# A minibinder against a protein arginine phosphatase

The starting design is an 80-residue minibinder that lays a loop, a strand and a helix against its target, a low molecular weight protein arginine phosphatase from Oscillospiraceae.

Target sequence: MNHILVICSGNICRSPMAEGIIKKIISDFSIPDTMVSSAGLSAYDGEPASEYAIEALEEIGIDIKSHRSRRVMKQDLDEADCIYVMTEQHKNVIIDAVPETENKIVVMEIADPFGQSLAKYRLCCAQMVDYFKKELAVDSL

Starting design: MKVTVEDGYLILEIDIEINGKVYYVKLRLNVKNDSPEGVQAELRFLSPGKPDADAAFDALNEALDIFHRLHREYREKYLA

All structures and binding outcomes here are computed predictions, and none has been measured in an experiment.

In the binder's loop, Glu37 hydrogen-bonds to the target backbone from Gly10 to Cys13, with Ser35, Pro36 and Val39 making contacts alongside. Leu43, on the binder's fourth strand, rests on target Asp96 and Ala97. The binder's helix runs from Ala53, beside target Lys74, to His68, beside target Tyr44, and along the way its Asp65 forms a salt bridge with target Arg71.

Each design is made from the reference, the best binder so far, and compared with it. Edits always name binder residues.

## The strand, the loop and the helix

Asp34→Glu with Leu43→Ala is predicted to impair binding. Alanine only grazes target Val93 and Asp96, giving up leucine's packing, while loop position 34 loses a faint contact with target Phe114. The shorter strand side chain is a plausible cause, though neither edit is tested alone.

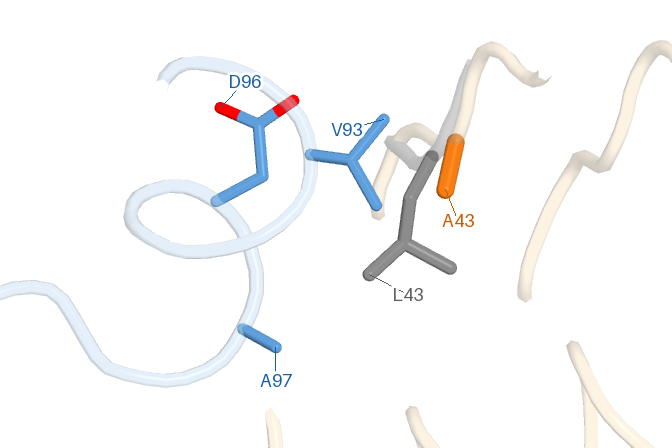
Leu43→Ala near target Val93, Asp96 and Ala97, with the old side chain gray, the new one orange and target residues blue. Dashes in these pictures mark polar contacts in a single prediction; the discussion ignores those that don't recur across predictions.

Pro36→Gln with Glu37→Lys is predicted to be very damaging. Glutamine keeps none of proline's contacts with target Gly10, Ser42 and Tyr44. Lysine retains only target Phe114, and the binder shifts. Backbone NH groups often cradle an anion, which may explain why this target loop accepts glutamate but not lysine.

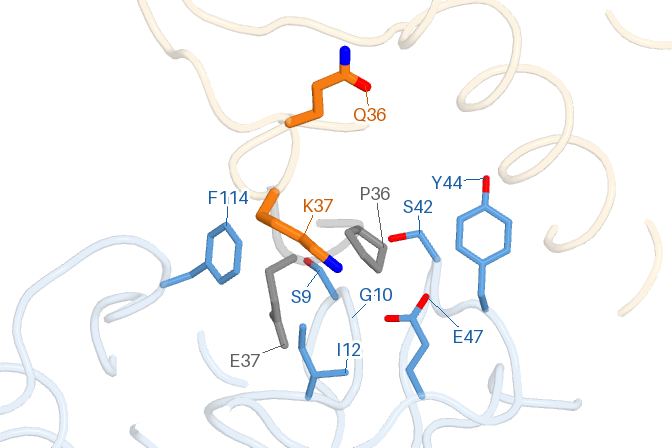
Glu37→Lys and Pro36→Gln among target Gly10, Ile12, Ser42, Tyr44 and Phe114.

Leu43→Phe with Asp54→Phe is predicted to impair binding greatly. Both rings keep the old partners: target Asp96 and Ala97 for position 43, and target Lys74 for position 54. Binder Phe57 loses target Ala97, but the contacts hardly explain so large a penalty.

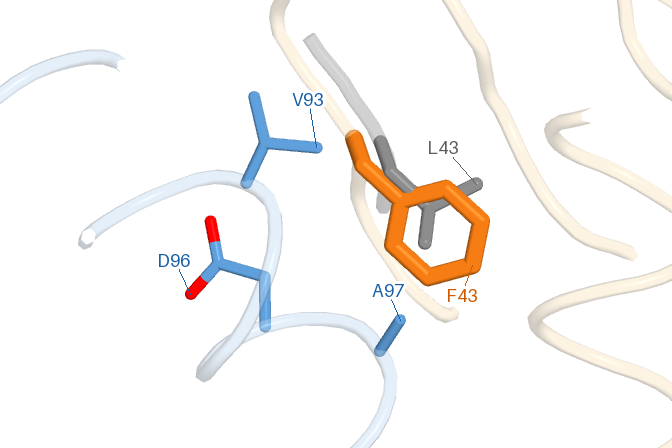
Leu43→Phe beside target Val93, Asp96 and Ala97.

For Pro36→Asp with His68→Lys, the prediction is severe damage. No reliable placement emerges, so the new contacts are unknown. In the reference, both residues lean on target Tyr44 and hydrogen-bond to target Ser42, so the pair may disturb one patch from both sides.

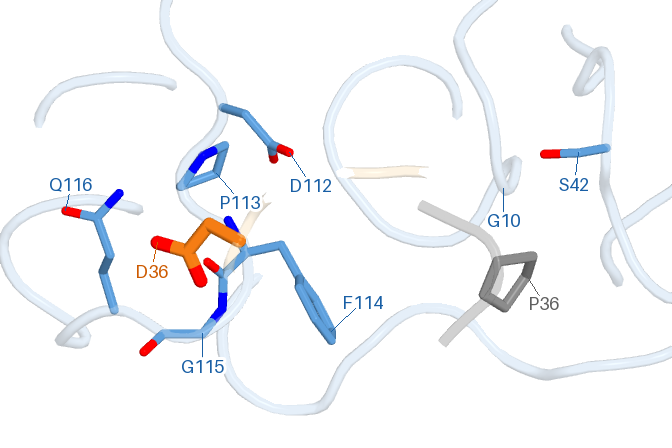
Pro36→Asp laid onto the reference pose, near target Gly10, Ser42, Asp112 and Phe114.

Val39→Leu with Asp54→Glu is predicted to be damaging. The longer side chains still meet target Ser42 and Lys74, respectively, but binder Pro36 leaves target Gly10 and binder Phe57 leaves target Ala97. Even conservative lengthening may nudge other contacts apart.

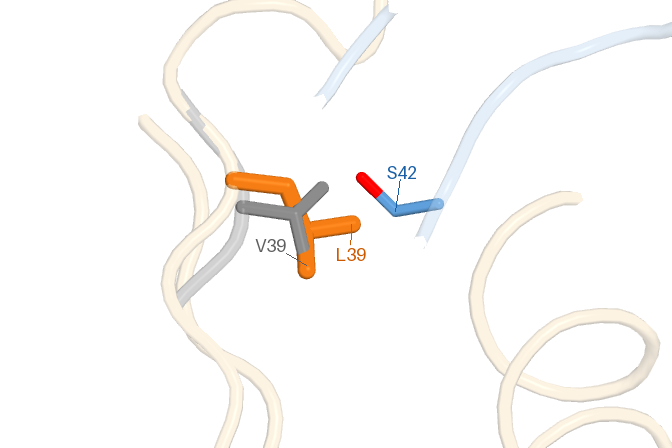
Val39→Leu next to target Ser42.

Combining Ser35→Trp with Phe57→His is predicted to impair binding sharply, and the binder cannot be placed with confidence. In the reference, Ser35 touches target Phe114, while Phe57 sits among target Val72, Lys74, Leu77, Ala97 and Val98. Tryptophan might crowd the loop, or polar histidine might suit this largely nonpolar patch poorly.

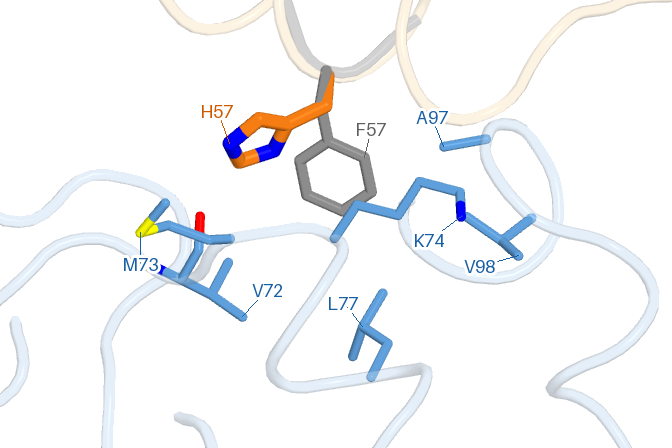
Phe57→His laid onto the reference pose, among target Val72, Lys74, Leu77, Ala97 and Val98.

Glu37→Lys, now with Asp54→Asn, is predicted to be highly damaging. Lysine again loses the hydrogen bonds to the target loop, and binder Pro36 loses its contacts too. Asn54 gains a bond to the backbone of target Lys74, and binder Asp58 pairs with target Arg71, but these gains apparently cannot replace a seated loop.

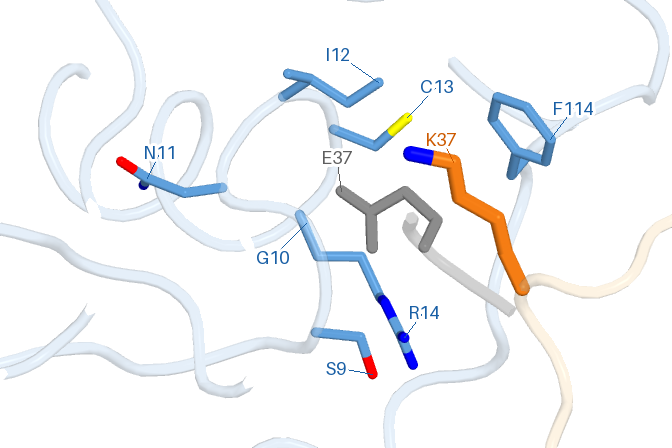
Glu37→Lys beside target Ser9 through Arg14 and Phe114.

## Around target Ser42 and Pro99

Leu29→Gln with His68→Phe is predicted to improve binding, and this design becomes the reference. Histidine's hydrogen bond to the backbone of target Ser42 gives way to a phenyl ring resting on both target Ser42 and Tyr44. Binder Pro51 also reaches target Pro99, although Glu37 and Phe57 shed some contacts. Position 29, on the third strand, has no lasting target contact before or after, so the ring is the more obvious explanation, but it is not isolated.

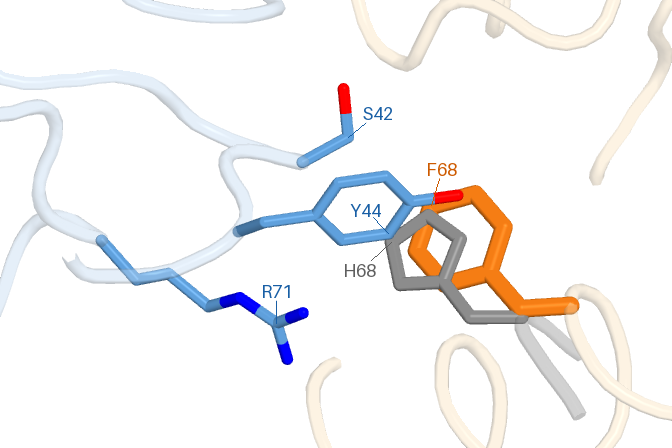
His68→Phe near target Ser42, Tyr44 and Arg71.

Glu42→Met with Pro51→Met is predicted to be very damaging. Binder position 42, on the strand, merely brushes target Val93 either way. Met51, in a loop, keeps target Pro99 and adds target Ala97, which binder Leu43 loses. Competition for that surface, or the loss of proline's stiffness, could be responsible.

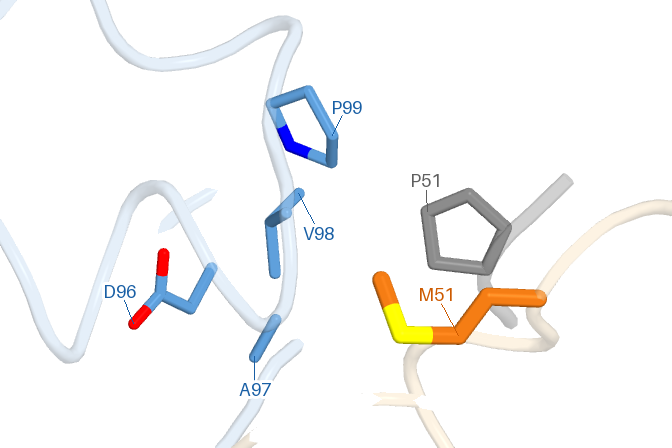
Pro51→Met alongside target Asp96 through Pro99.

Lys26→Arg with Leu64→Asn is predicted to be advantageous, and both edits enter the reference. Leucine lay against target Ser42 and Arg71, whereas asparagine hydrogen-bonds to target Ser42 and the backbone of target Leu41. A small amide plausibly satisfies polar groups that leucine could only cover. Nearby, binder Pro36 moves its backbone hydrogen bond from target Ser42 to target Ser9. Position 26 stays off the interface, though an indirect contribution is possible.

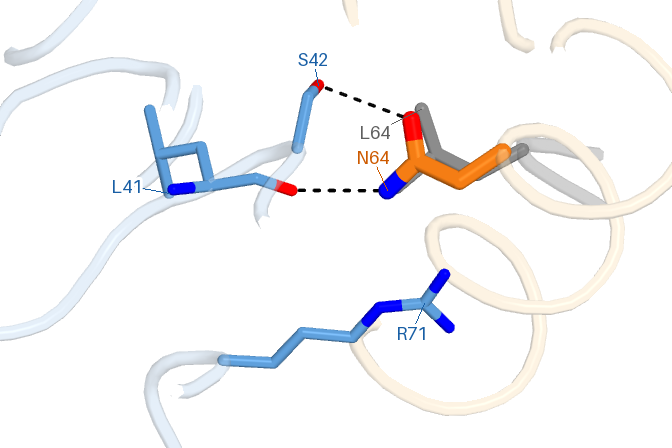
Leu64→Asn among target Leu41, Ser42 and Arg71.

Together, Leu43→Gln, Asn64→Gln and Phe68→Ala are predicted to impair binding severely. Gln64 still touches target Ser42 but lacks asparagine's hydrogen bonds, suggesting that the amide's reach matters. Ala68 scarcely reaches target Tyr44, and Gln43 loses the packing that leucine supplied, so the blame cannot be divided.

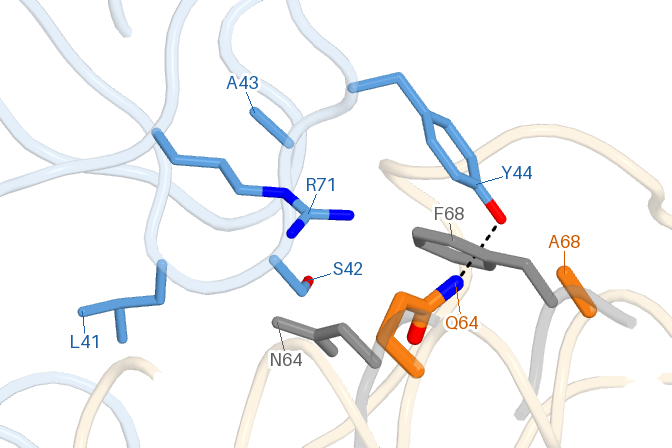
Asn64→Gln and Phe68→Ala facing target Leu41 through Tyr44 and Arg71.

## The target's Gly10 loop and the surface facing the helix

Leu27→Gln with Ser35→Asp is predicted to be strongly damaging. Asp35 keeps target Phe114 and adds target Ile12, while Gln27 comes into faint contact with target Ser42. These contacts do not explain the result. An extra charge near binder Glu37, or a less stable third strand, might.

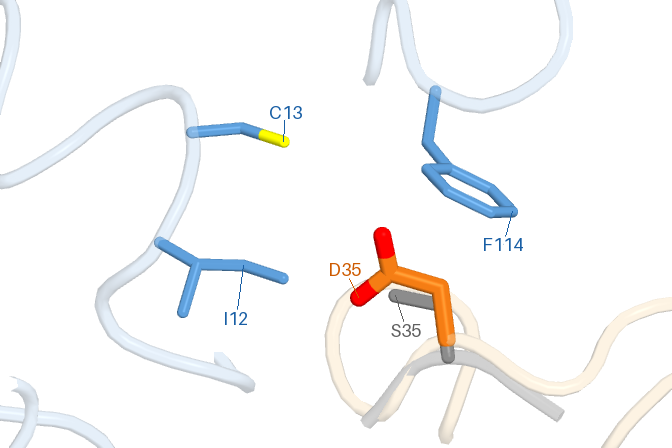
Ser35→Asp near target Ile12, Cys13 and Phe114.

With Glu37→Ile and Phe68→Leu, predicted binding is greatly impaired. Isoleucine still contacts target Ile12, Cys13 and Phe114, but cannot supply glutamate's hydrogen bonds or the salt bridge it makes with target Arg14 in this reference. Leu68 keeps the ring's partners, which points toward the missing carboxylate as the main problem.

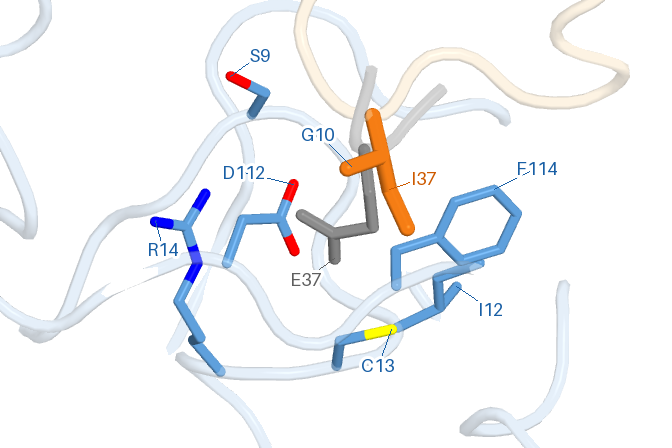
Glu37→Ile among target Gly10, Ile12, Cys13, Arg14 and Phe114.

The combination of Glu37→Tyr, Phe57→Gln and Phe68→Thr is predicted to be very damaging. The model offers no trustworthy arrangement of the complex. The loop's carboxylate and both of these helix rings disappear at once, and any of those losses could contribute.

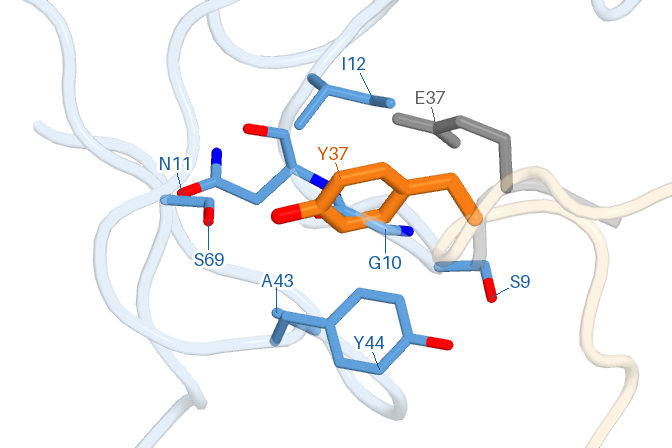
Glu37→Tyr laid onto the reference pose, near target Ser9 through Ile12, Ala43 and Tyr44.

Pro51→Ser with Leu60→Phe is predicted to impair binding. On the helix, Phe60 presses against target Leu41 and Val93, which leucine only skimmed. However, binder Asn64 loses its bond to target Leu41, and Ser51 lets go of target Pro99. Filling one gap may come at a neighbour's expense.

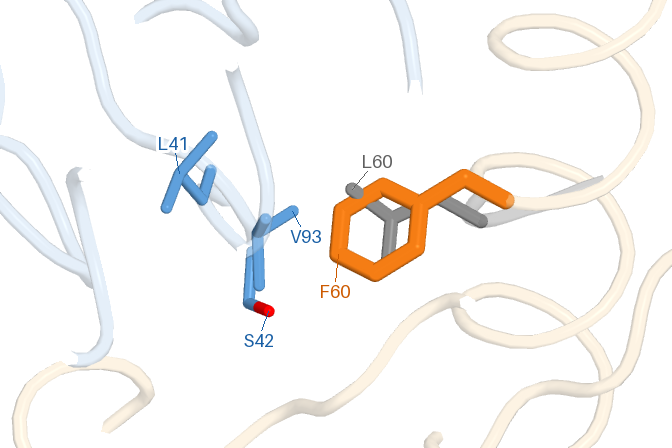
Leu60→Phe beside target Leu41, Ser42 and Val93.

Severe damage is predicted for Glu37→Arg with Pro51→Asp. The binder's position is too uncertain to read contacts from. Arginine would bring a bulky positive group toward target Arg14, an expected mismatch, and the loss of proline against target Pro99 may add to it.

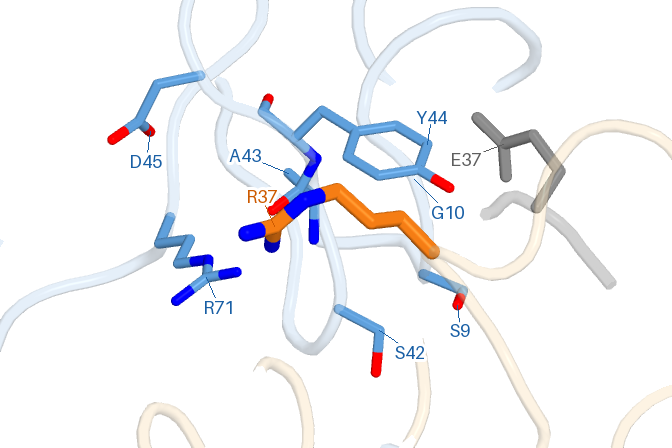
Glu37→Arg laid onto the reference pose, near target Ser9, Gly10, Ser42 and Tyr44.

Glu37→Pro, Phe45→Asp and Leu60→His are jointly predicted to impair binding greatly. Pro37 makes no lasting target contact, the binder shifts, and its Pro36 leaves target Ser9, Gly10 and Tyr44. His60 gains a hydrogen bond to the backbone of target Leu41, while strand position 45 remains out of contact. Again, gains elsewhere seem unable to offset a detached loop.

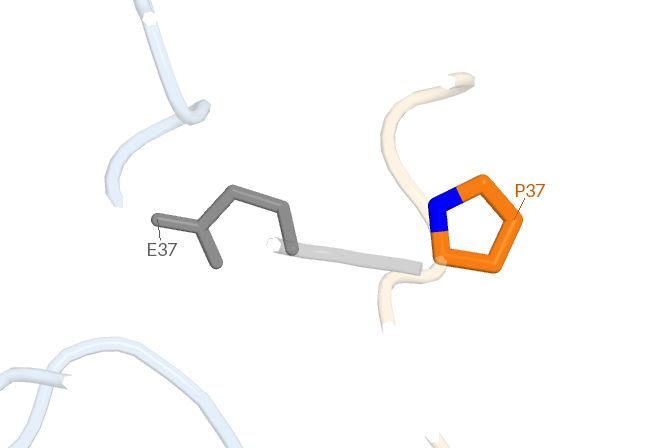
Glu37→Pro with the old binder laid onto the new pose, and no target residue close enough to draw.

Phe45→Leu, Ala53→Gly and Phe57→Leu are predicted to be advantageous, and all are carried forward. Leu57 keeps target Met73, Lys74 and Ala97 but gives up target Val72, Leu77 and Val98. Gly53 only brushes the surface where alanine met target Lys74 and Val98, and position 45 remains without a steady partner. The contacts shrink, so they do not explain the gain. Smaller side chains may let the helix sit more comfortably, but no single edit can be credited.

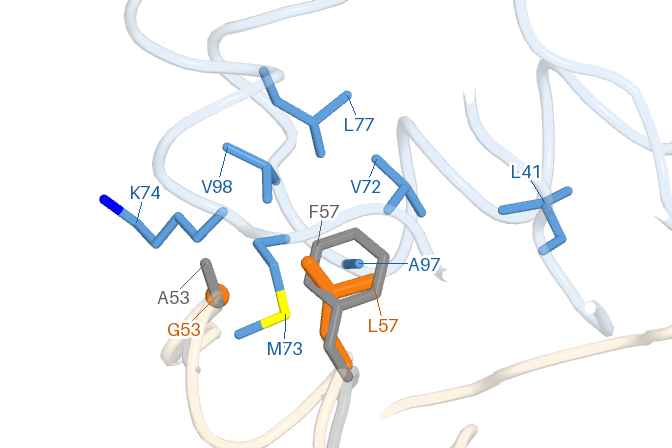
Phe57→Leu and Ala53→Gly near target Val72, Met73, Lys74, Leu77, Ala97 and Val98.

## The whole interface

This last design is the best overall, with a confidently modelled interface and predicted binding far better than at the start. It carries Lys26→Arg, Leu29→Gln, Phe45→Leu, Ala53→Gly, Phe57→Leu, Leu64→Asn and His68→Phe.

Its sequence: MKVTVEDGYLILEIDIEINGKVYYVRLRQNVKNDSPEGVQAELRLLSPGKPDGDAALDALNEANDIFFRLHREYREKYLA

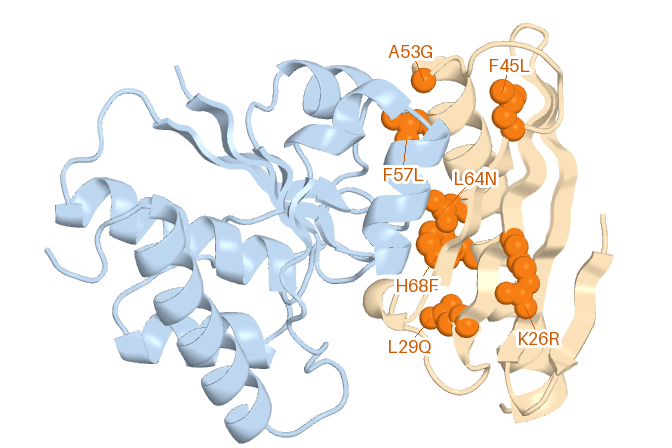
The final complex, with the target pale blue, the binder pale orange and side chains that differ from the start as orange spheres.

Because edits always come in groups, preferences at single positions are inferences. Most consistently, the predictions favor glutamate at binder position 37, hydrogen-bonded to the target backbone from Gly10 to Cys13. Every design with lysine, arginine, isoleucine, tyrosine or proline there fares far worse. Around it, they favor keeping the compact Ser35, Pro36 and Val39.

Along the binder's helix, the predictions favor a nonpolar side chain at 57, where leucine suffices, a short amide at 64 for target Leu41 and Ser42, and phenylalanine at 68 against target Tyr44. The salt bridge from binder Asp65 to target Arg71 persists, though no edit tests it. Facing target Ala97 and Pro99, they favor binder Leu43 and Pro51.

The predictions argue against smaller, polar or aromatic replacements at binder position 43, added bulk at 39, 54 or 60, and above all any new contact gained at the cost of the glutamate's hold on the target loop.